Designing a nanobody against an HPt domain

One leucine stands out on a helix of this target, a greasy side chain with glutamates just a turn or two away. The target is an HPt domain-containing protein from Rhodospirillales, and the binder is a nanobody that covers this leucine.

Target sequence: MPQPPPSPSEPPPANATPCDREILDMEPMLRNFGGPGPTVTMLYALFLENADELSRVLNERLALGDLDGVRLAAHSAAGAARTAGAGRVADLFGSVEEAALRGDAAVMRRDAAALDRALADVKILIARI

Starting nanobody: QVQLQESGGGLVQAGGSLRLSCAASGRRLDLLFMAWFRQTPGKEREFVAAILIITGRTLYADSVKGRLTISRGNAKNTVSLQMNVLKPDDTAVYYCAALAASPRGAEIYWGQGTQVTVSS

A model of the two together, with the target as the first chain:
Amino acid sequence: MPQPPPSPSEPPPANATPCDREILDMEPMLRNFGGPGPTVTMLYALFLENADELSRVLNERLALGDLDGVRLAAHSAAGAARTAGAGRVADLFGSVEEAALRGDAAVMRRDAAALDRALADVKILIARI
Amino acid sequence: QVQLQESGGGLVQAGGSLRLSCAASGRRLDLLFMAWFRQTPGKEREFVAAILIITGRTLYADSVKGRLTISRGNAKNTVSLQMNVLKPDDTAVYYCAALAASPRGAEIYWGQGTQVTVSS
């Protein structure tokens, strides 16, 4: 098993408030890589590109009325967001997935529309590290 | 739980090529991305390359662009790292990583690593 990098003694990440942690909880990523650095930056960039692409796909499927396409994109994106520590984004994708399963167009559209702001909030927090 | 098995490491002369492979196994694999990292003694683990499972998009560290290529393997949940024009500075333990969904969100999983040694 590879040895994790040394964990330097450092202050808490920039997102120390409870609200910030609901937007992006950085603790697991920083723990796995011993703090901020190029590796963590690249992994967050990968997450953001993945989430942006799946949000775009989700909105395309929604515009076409393709509920199964909306469900699949939302399911994948919710898992990715949860892993990255982006709890609000994960909750929104999860809500869209559930709404697509039950055919609830109002919730599906409301929460899909909220994704752009939620992702922007994550990007702001990532930029502070 | 996801398990990762790397293969394909070894000794190669500078200028040569090597192909690494990583296979993910486990129940209900919902992989988000797979990636390669490398580590030399005394240094932190360095990102090498990643591939987004759903979209197929790839990302590379600047130090390896044009020489190393990540791709999907022939088997499901398998990725390869084609390594060309190898330099002694590429000597490292190469680790496969995968981000997969879990009940608490998702987890990062690591393989045990495979040694790549590039001799001059």

Numbering runs sequentially along each chain, with no antibody scheme. Every structure and every effect on binding here is a computational call, not a measurement. At the start, the target's Leu46 meets the binder's CDR1 and CDR2 loops, while CDR3 reaches the target's Thr83. Each round alters the running best, and all changes are to the binder.

We begin with serine 102 to aspartate, at a CDR3 position with no steady target contact. The modelled variant is seemingly no different as a binder. Asp102 only grazes the target's Thr83, so its charge probably has little to act on. Serine stays.

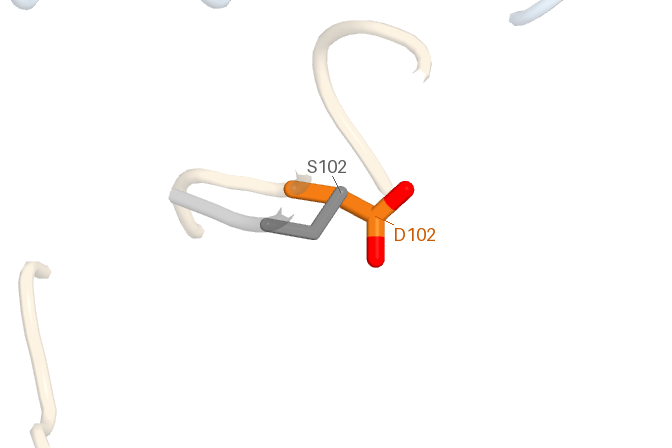
Serine 102 to aspartate, with the old side chain gray and the new one orange; target residues, blue in close-ups, are too distant to appear here. Throughout, dashed lines are the polar contacts of just the one model drawn; only those that persist from model to model count as bonds in the text.

Next is phenylalanine 33 to lysine in CDR1, where the ring rests on the target's Leu43 and Leu46. This sequence is predicted to bind far more loosely, and is dropped. It cannot be placed on the target with confidence, plausibly because a charge suits those leucines poorly.

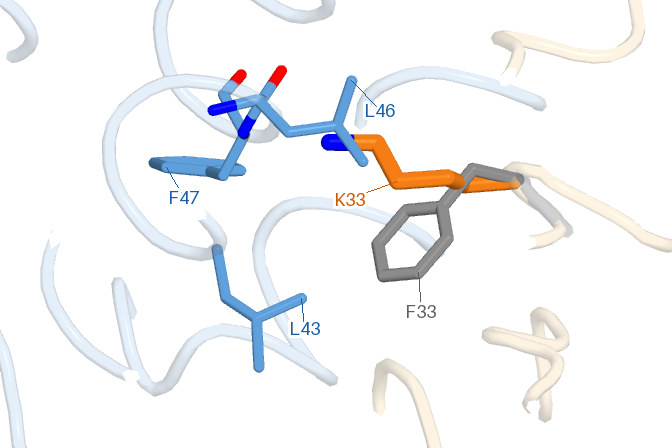
Phenylalanine 33 to lysine, overlaid on the earlier pose beside target Leu43, Leu46 and Phe47.

Round three pairs aspartate 30 to methionine in CDR1 with proline 103 to glycine in CDR3. Neither old residue steadily touches the target. The pair is likely beneficial for binding, and both are carried forward. The pose shifts, Met30 lies against the target's Ser76, and Gly103 makes no steady contact. New packing or a more flexible loop might help, but neither change can be credited alone.

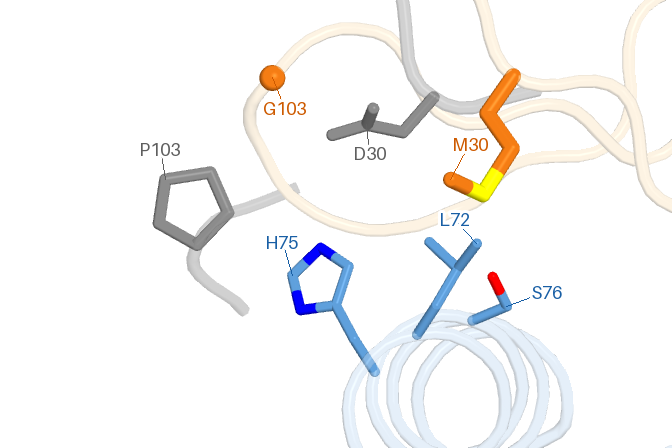
Aspartate 30 to methionine and proline 103 to glycine, with target Leu72, His75 and Ser76.

Then comes leucine 99 to isoleucine in CDR3, where leucine now contacts the target's Phe47 and Ala80. The modelled variant is seemingly a far weaker binder, so leucine stays. Ile99 only brushes the target's Leu43 and Thr83, the pose moves, and the binder's framework loses contacts with Thr39, Met42 and Leu43. Branching next to the backbone may fit badly here.

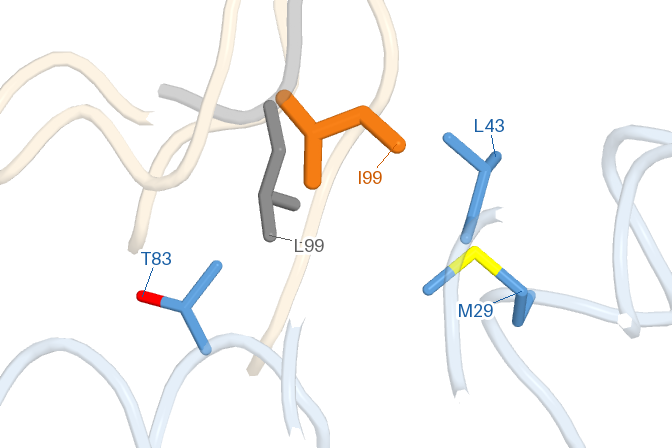
Leucine 99 to isoleucine, with target Met29, Leu43 and Thr83.

Round five is threonine 55 to arginine, replacing a CDR2 residue that leans on the target's Glu53. The sequence is predicted to bind more tightly and becomes the running best. Arg55 runs along the target's Glu53 and Val57 and forms a salt bridge with Glu60, apparently reaching an acid that threonine cannot.

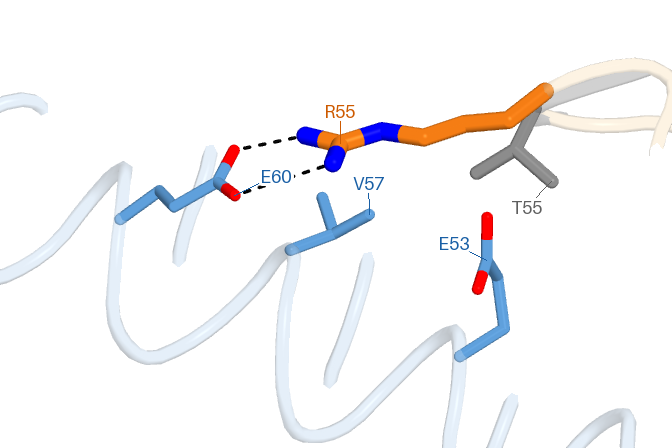
Threonine 55 to arginine, with target Glu53, Val57 and Glu60.

Arginine 104 to aspartate reverses a CDR3 charge that just skims the target's His75. It is likely neutral for binding and is not kept. Asp104 has no steady contact, suggesting that charge matters little here.

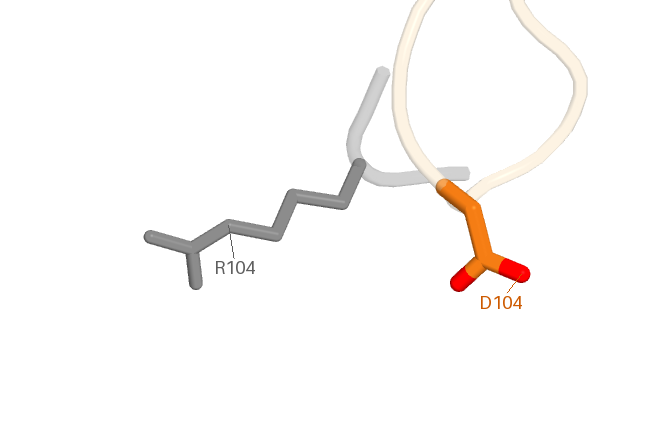
Arginine 104 to aspartate, with no target residue near enough to draw.

Round seven tries arginine 55 to lysine, at the contact with the target's Glu53, Val57 and Glu60. The modelled variant is seemingly a weaker binder, and arginine stays. Lys55 keeps the salt bridge and adds a backbone hydrogen bond to Glu53, but loses Val57. Arginine's length and broad tip may matter alongside its charge.

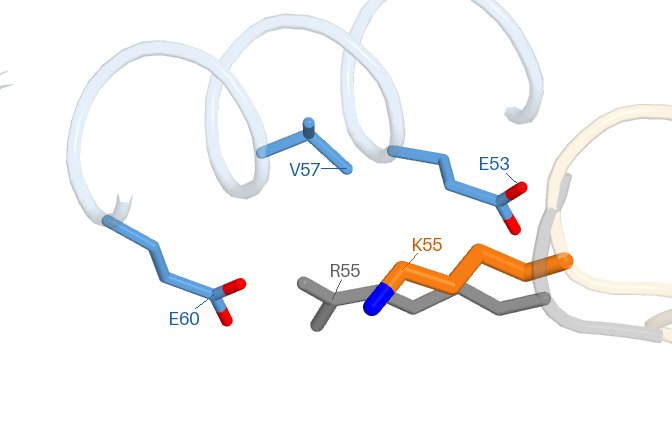
Arginine 55 to lysine, with target Glu53, Val57 and Glu60.

Leucine 99 to glutamine replaces a side chain resting on the target's Ala80. The sequence is predicted to bind more tightly and is carried forward. Gln99 itself hardly touches the target's Ala80 and Thr83, but backbone hydrogen bonds appear from the binder's Leu32 to the target's Asn50, and from the binder's Ala106 to the target's Gly79. Slender, flexible glutamine perhaps lets the loops settle in a way isoleucine does not.

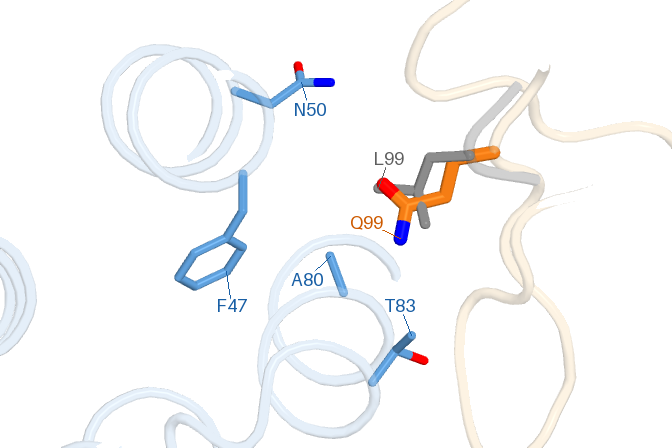
Leucine 99 to glutamine, with target Phe47, Asn50, Ala80 and Thr83.

Round nine combines glycine 103 to serine and glycine 105 to serine in CDR3. The first glycine grazes the target's His75, the second its Gly79 and Thr83. The pair is likely neutral for binding, and the glycines stay. The serines make the same faint contacts, so their hydroxyls seem to add nothing.

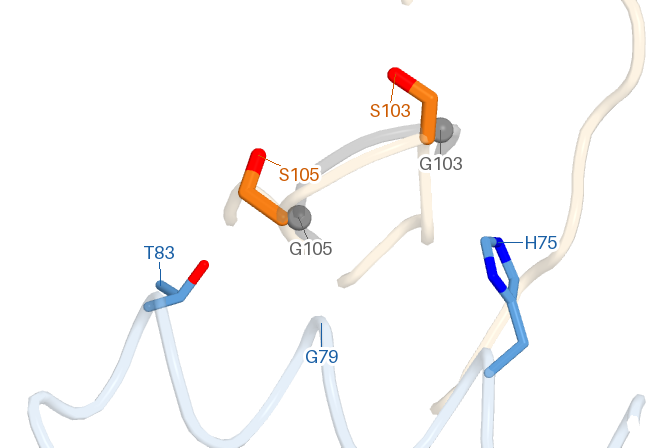
Glycine 103 to serine and glycine 105 to serine, with target His75, Gly79 and Thr83.

Next is leucine 52 to asparagine in CDR2, where leucine lies across the target's Glu49, Asn50 and Glu53. The modelled variant is seemingly a far weaker binder and is set aside. Asn52 hydrogen-bonds to Asn50, but the packing goes, as do the binder's links to Glu60 and Gly79. Even polar residues have carbon stems, and covering them may be worth more than a hydrogen bond.

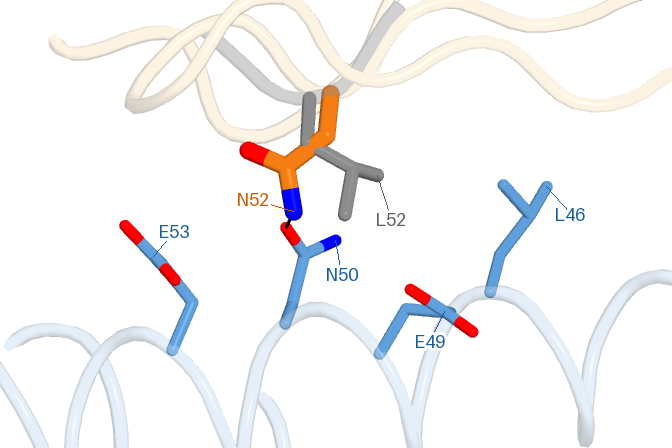
Leucine 52 to asparagine, with target Leu46, Glu49, Asn50 and Glu53.

Round eleven joins leucine 52 to asparagine with arginine 104 to aspartate. The leucine has the same partners, and Arg104 now has a backbone hydrogen bond to the target's Arg82. This sequence is predicted to bind far more loosely, and neither change is kept. Asn52 hydrogen-bonds to the target's Glu49 and Asn50, while Asp104 loses contact. Given the earlier single changes, asparagine is the likelier cause.

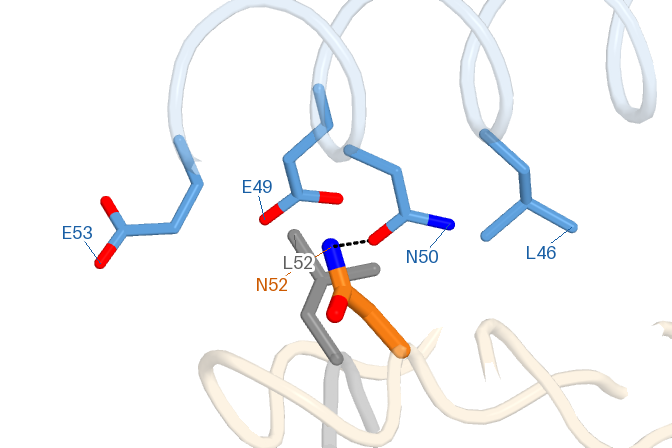
Leucine 52 to asparagine from the paired change, with target Leu46, Glu49, Asn50 and Glu53.

Phenylalanine 33 to arginine replaces the binder ring that now sits on the target's Leu46. It is likely very detrimental to binding and is dropped. As with lysine, no reliable pose emerges, which suggests that this hydrophobic spot rejects positive charge.

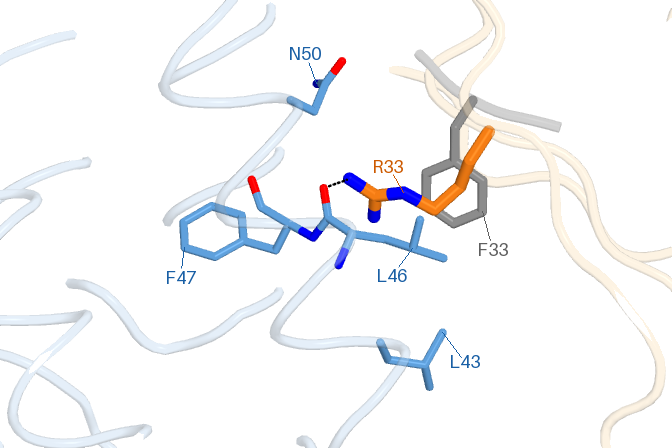
Phenylalanine 33 to arginine, with target Leu43, Leu46, Phe47 and Asn50.

Round thirteen is isoleucine 108 to tryptophan, at a CDR3 contact with the target's Leu43. The modelled variant is seemingly a weaker binder, so isoleucine stays. Trp108 touches the target's Phe33 as well as Leu43, but the binder's Leu32 loses its hydrogen bond to Asn50. The double ring may be bulky enough to disturb the fit elsewhere.

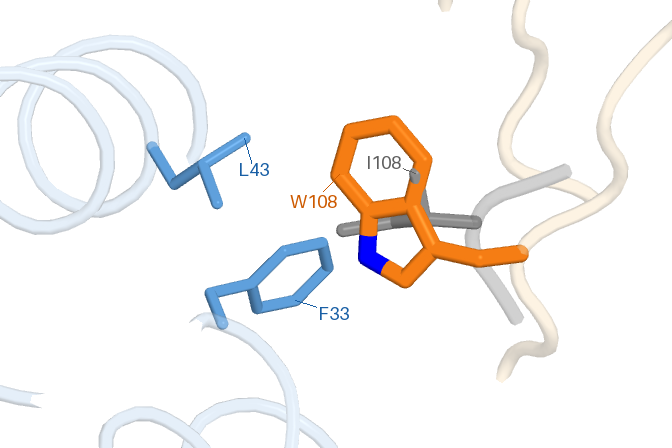
Isoleucine 108 to tryptophan, with target Phe33 and Leu43.

Then comes arginine 55 to isoleucine. Here arginine pairs with the target's Glu60 but also sits near its like-charged Arg56. The sequence is predicted to bind far more loosely and is not kept. Ile55 contacts only the target's Glu53, and the binder's Leu32 again loses its bond to Asn50. Losing the salt bridge probably outweighs any relief from repulsion.

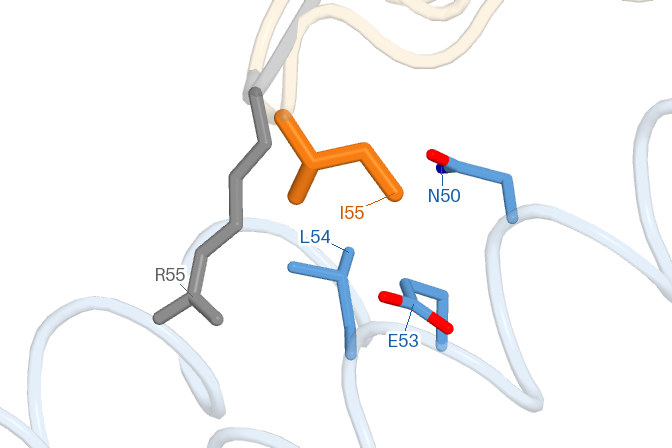
Arginine 55 to isoleucine, with target Asn50, Glu53 and Leu54.

Round fifteen is isoleucine 108 to tyrosine, again at the contact with the target's Leu43. The change is likely beneficial for binding and joins the running best. Tyr108 spans the target's Met29, Leu43 and Thr83, and the bond to Asn50 survives. A single ring seems to fill this space without tryptophan's crowding.

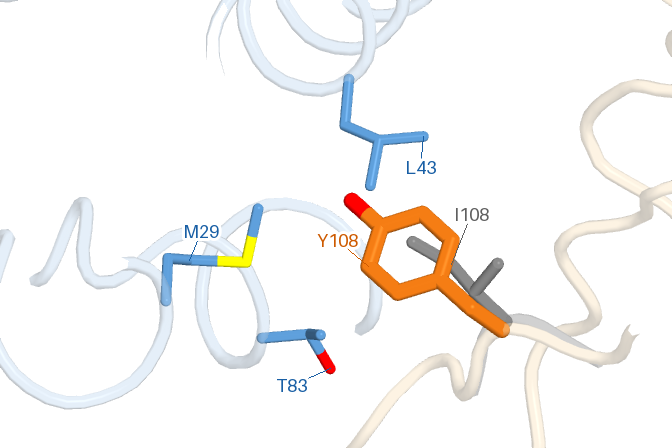
Isoleucine 108 to tyrosine, with target Met29, Leu43 and Thr83.

Leucine 52 to asparagine returns on this background, where leucine covers the target's Glu49 and Asn50. The modelled variant is seemingly a far weaker binder, and leucine stays. Asn52 hydrogen-bonds to Asn50, while the binder's Leu32 loses its hold on Asn50 and Serine 76 of the target. Once more, a polar bond appears a poor substitute for packing.

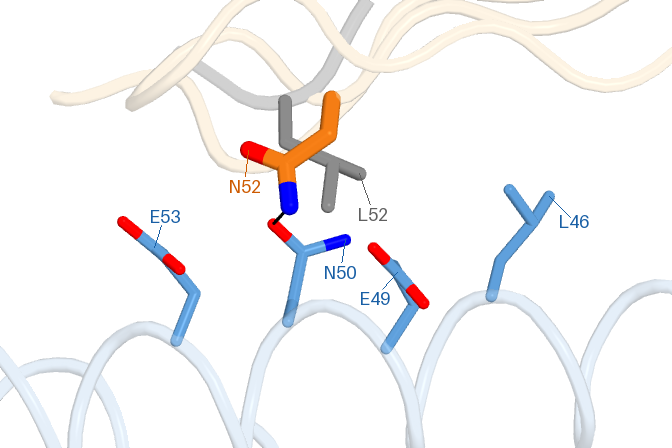
Leucine 52 to asparagine in the tyrosine-bearing design, with target Leu46, Glu49, Asn50 and Glu53.

Round seventeen pairs arginine 55 to valine with alanine 106 to glutamine. Arg55 contacts the target's Glu53, Val57 and Glu60, while Ala106 in CDR3 nestles against Gly79 and Ala80, with backbone hydrogen bonds to Gly79 and Thr83. The sequence is predicted to bind far more loosely and is dropped. The pose shifts and Val55 keeps only Glu53. Gln106 moves to the target's Thr83, Ala84 and Gly85, and hydrogen-bonds to the backbone of Asp25. Either the lost salt bridge or the extra bulk could be responsible.

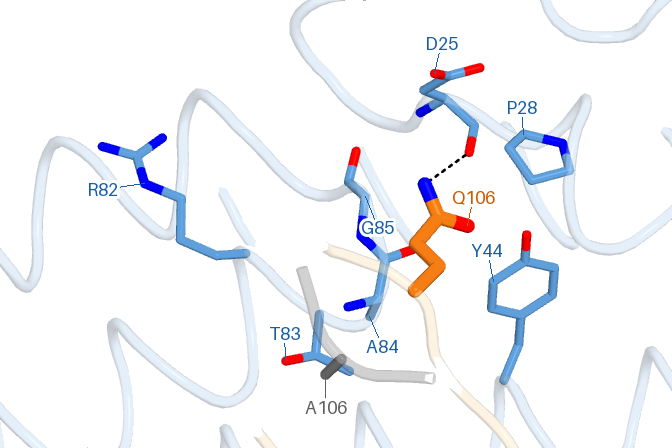
Alanine 106 to glutamine from the paired change, with target residues including Asp25, Thr83, Ala84 and Gly85.

The best design overall comes from round fifteen, carrying Met30, Arg55, Gln99, Gly103 and Tyr108. It has a confidently modelled interface and is predicted to bind far better than the start.

Final nanobody: QVQLQESGGGLVQAGGSLRLSCAASGRRLMLLFMAWFRQTPGKEREFVAAILIIRGRTLYADSVKGRLTISRGNAKNTVSLQMNVLKPDDTAVYYCAAQAASGRGAEYYWGQGTQVTVSS

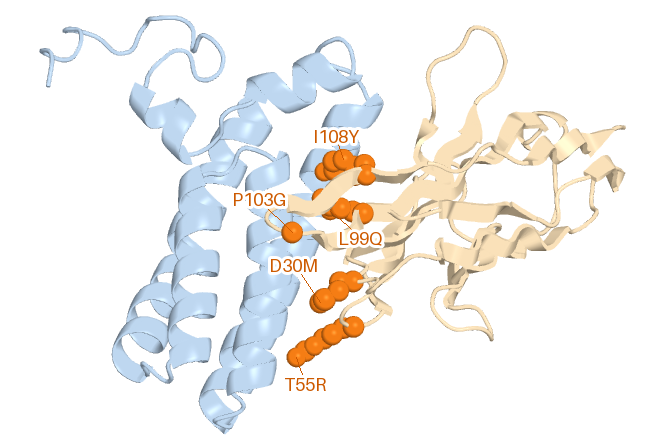
The final complex, target pale blue and binder pale orange, with side chains that differ from the start as orange spheres.

What does this target want? The predictions favor hydrophobic cover in the middle, with binder Phe33 on the target's Leu46 and binder Leu52 across its Glu49 and Asn50. They favor long positive side chains toward the acidic edge, where binder Arg55 reaches Glu60 and binder Arg57, never varied, pairs with Glu49. In CDR3 they favor tyrosine at 108 against the target's Met29, Leu43 and Thr83, and glutamine at 99. Small Ala106 lies close against the target's Gly79, though it is never changed alone, and the changes tried at binder positions 102 to 105 show no clear effect of their own. The predictions argue against a positive charge at binder position 33, asparagine at 52, lysine or a short hydrophobic residue at 55, isoleucine at 99 and tryptophan at 108.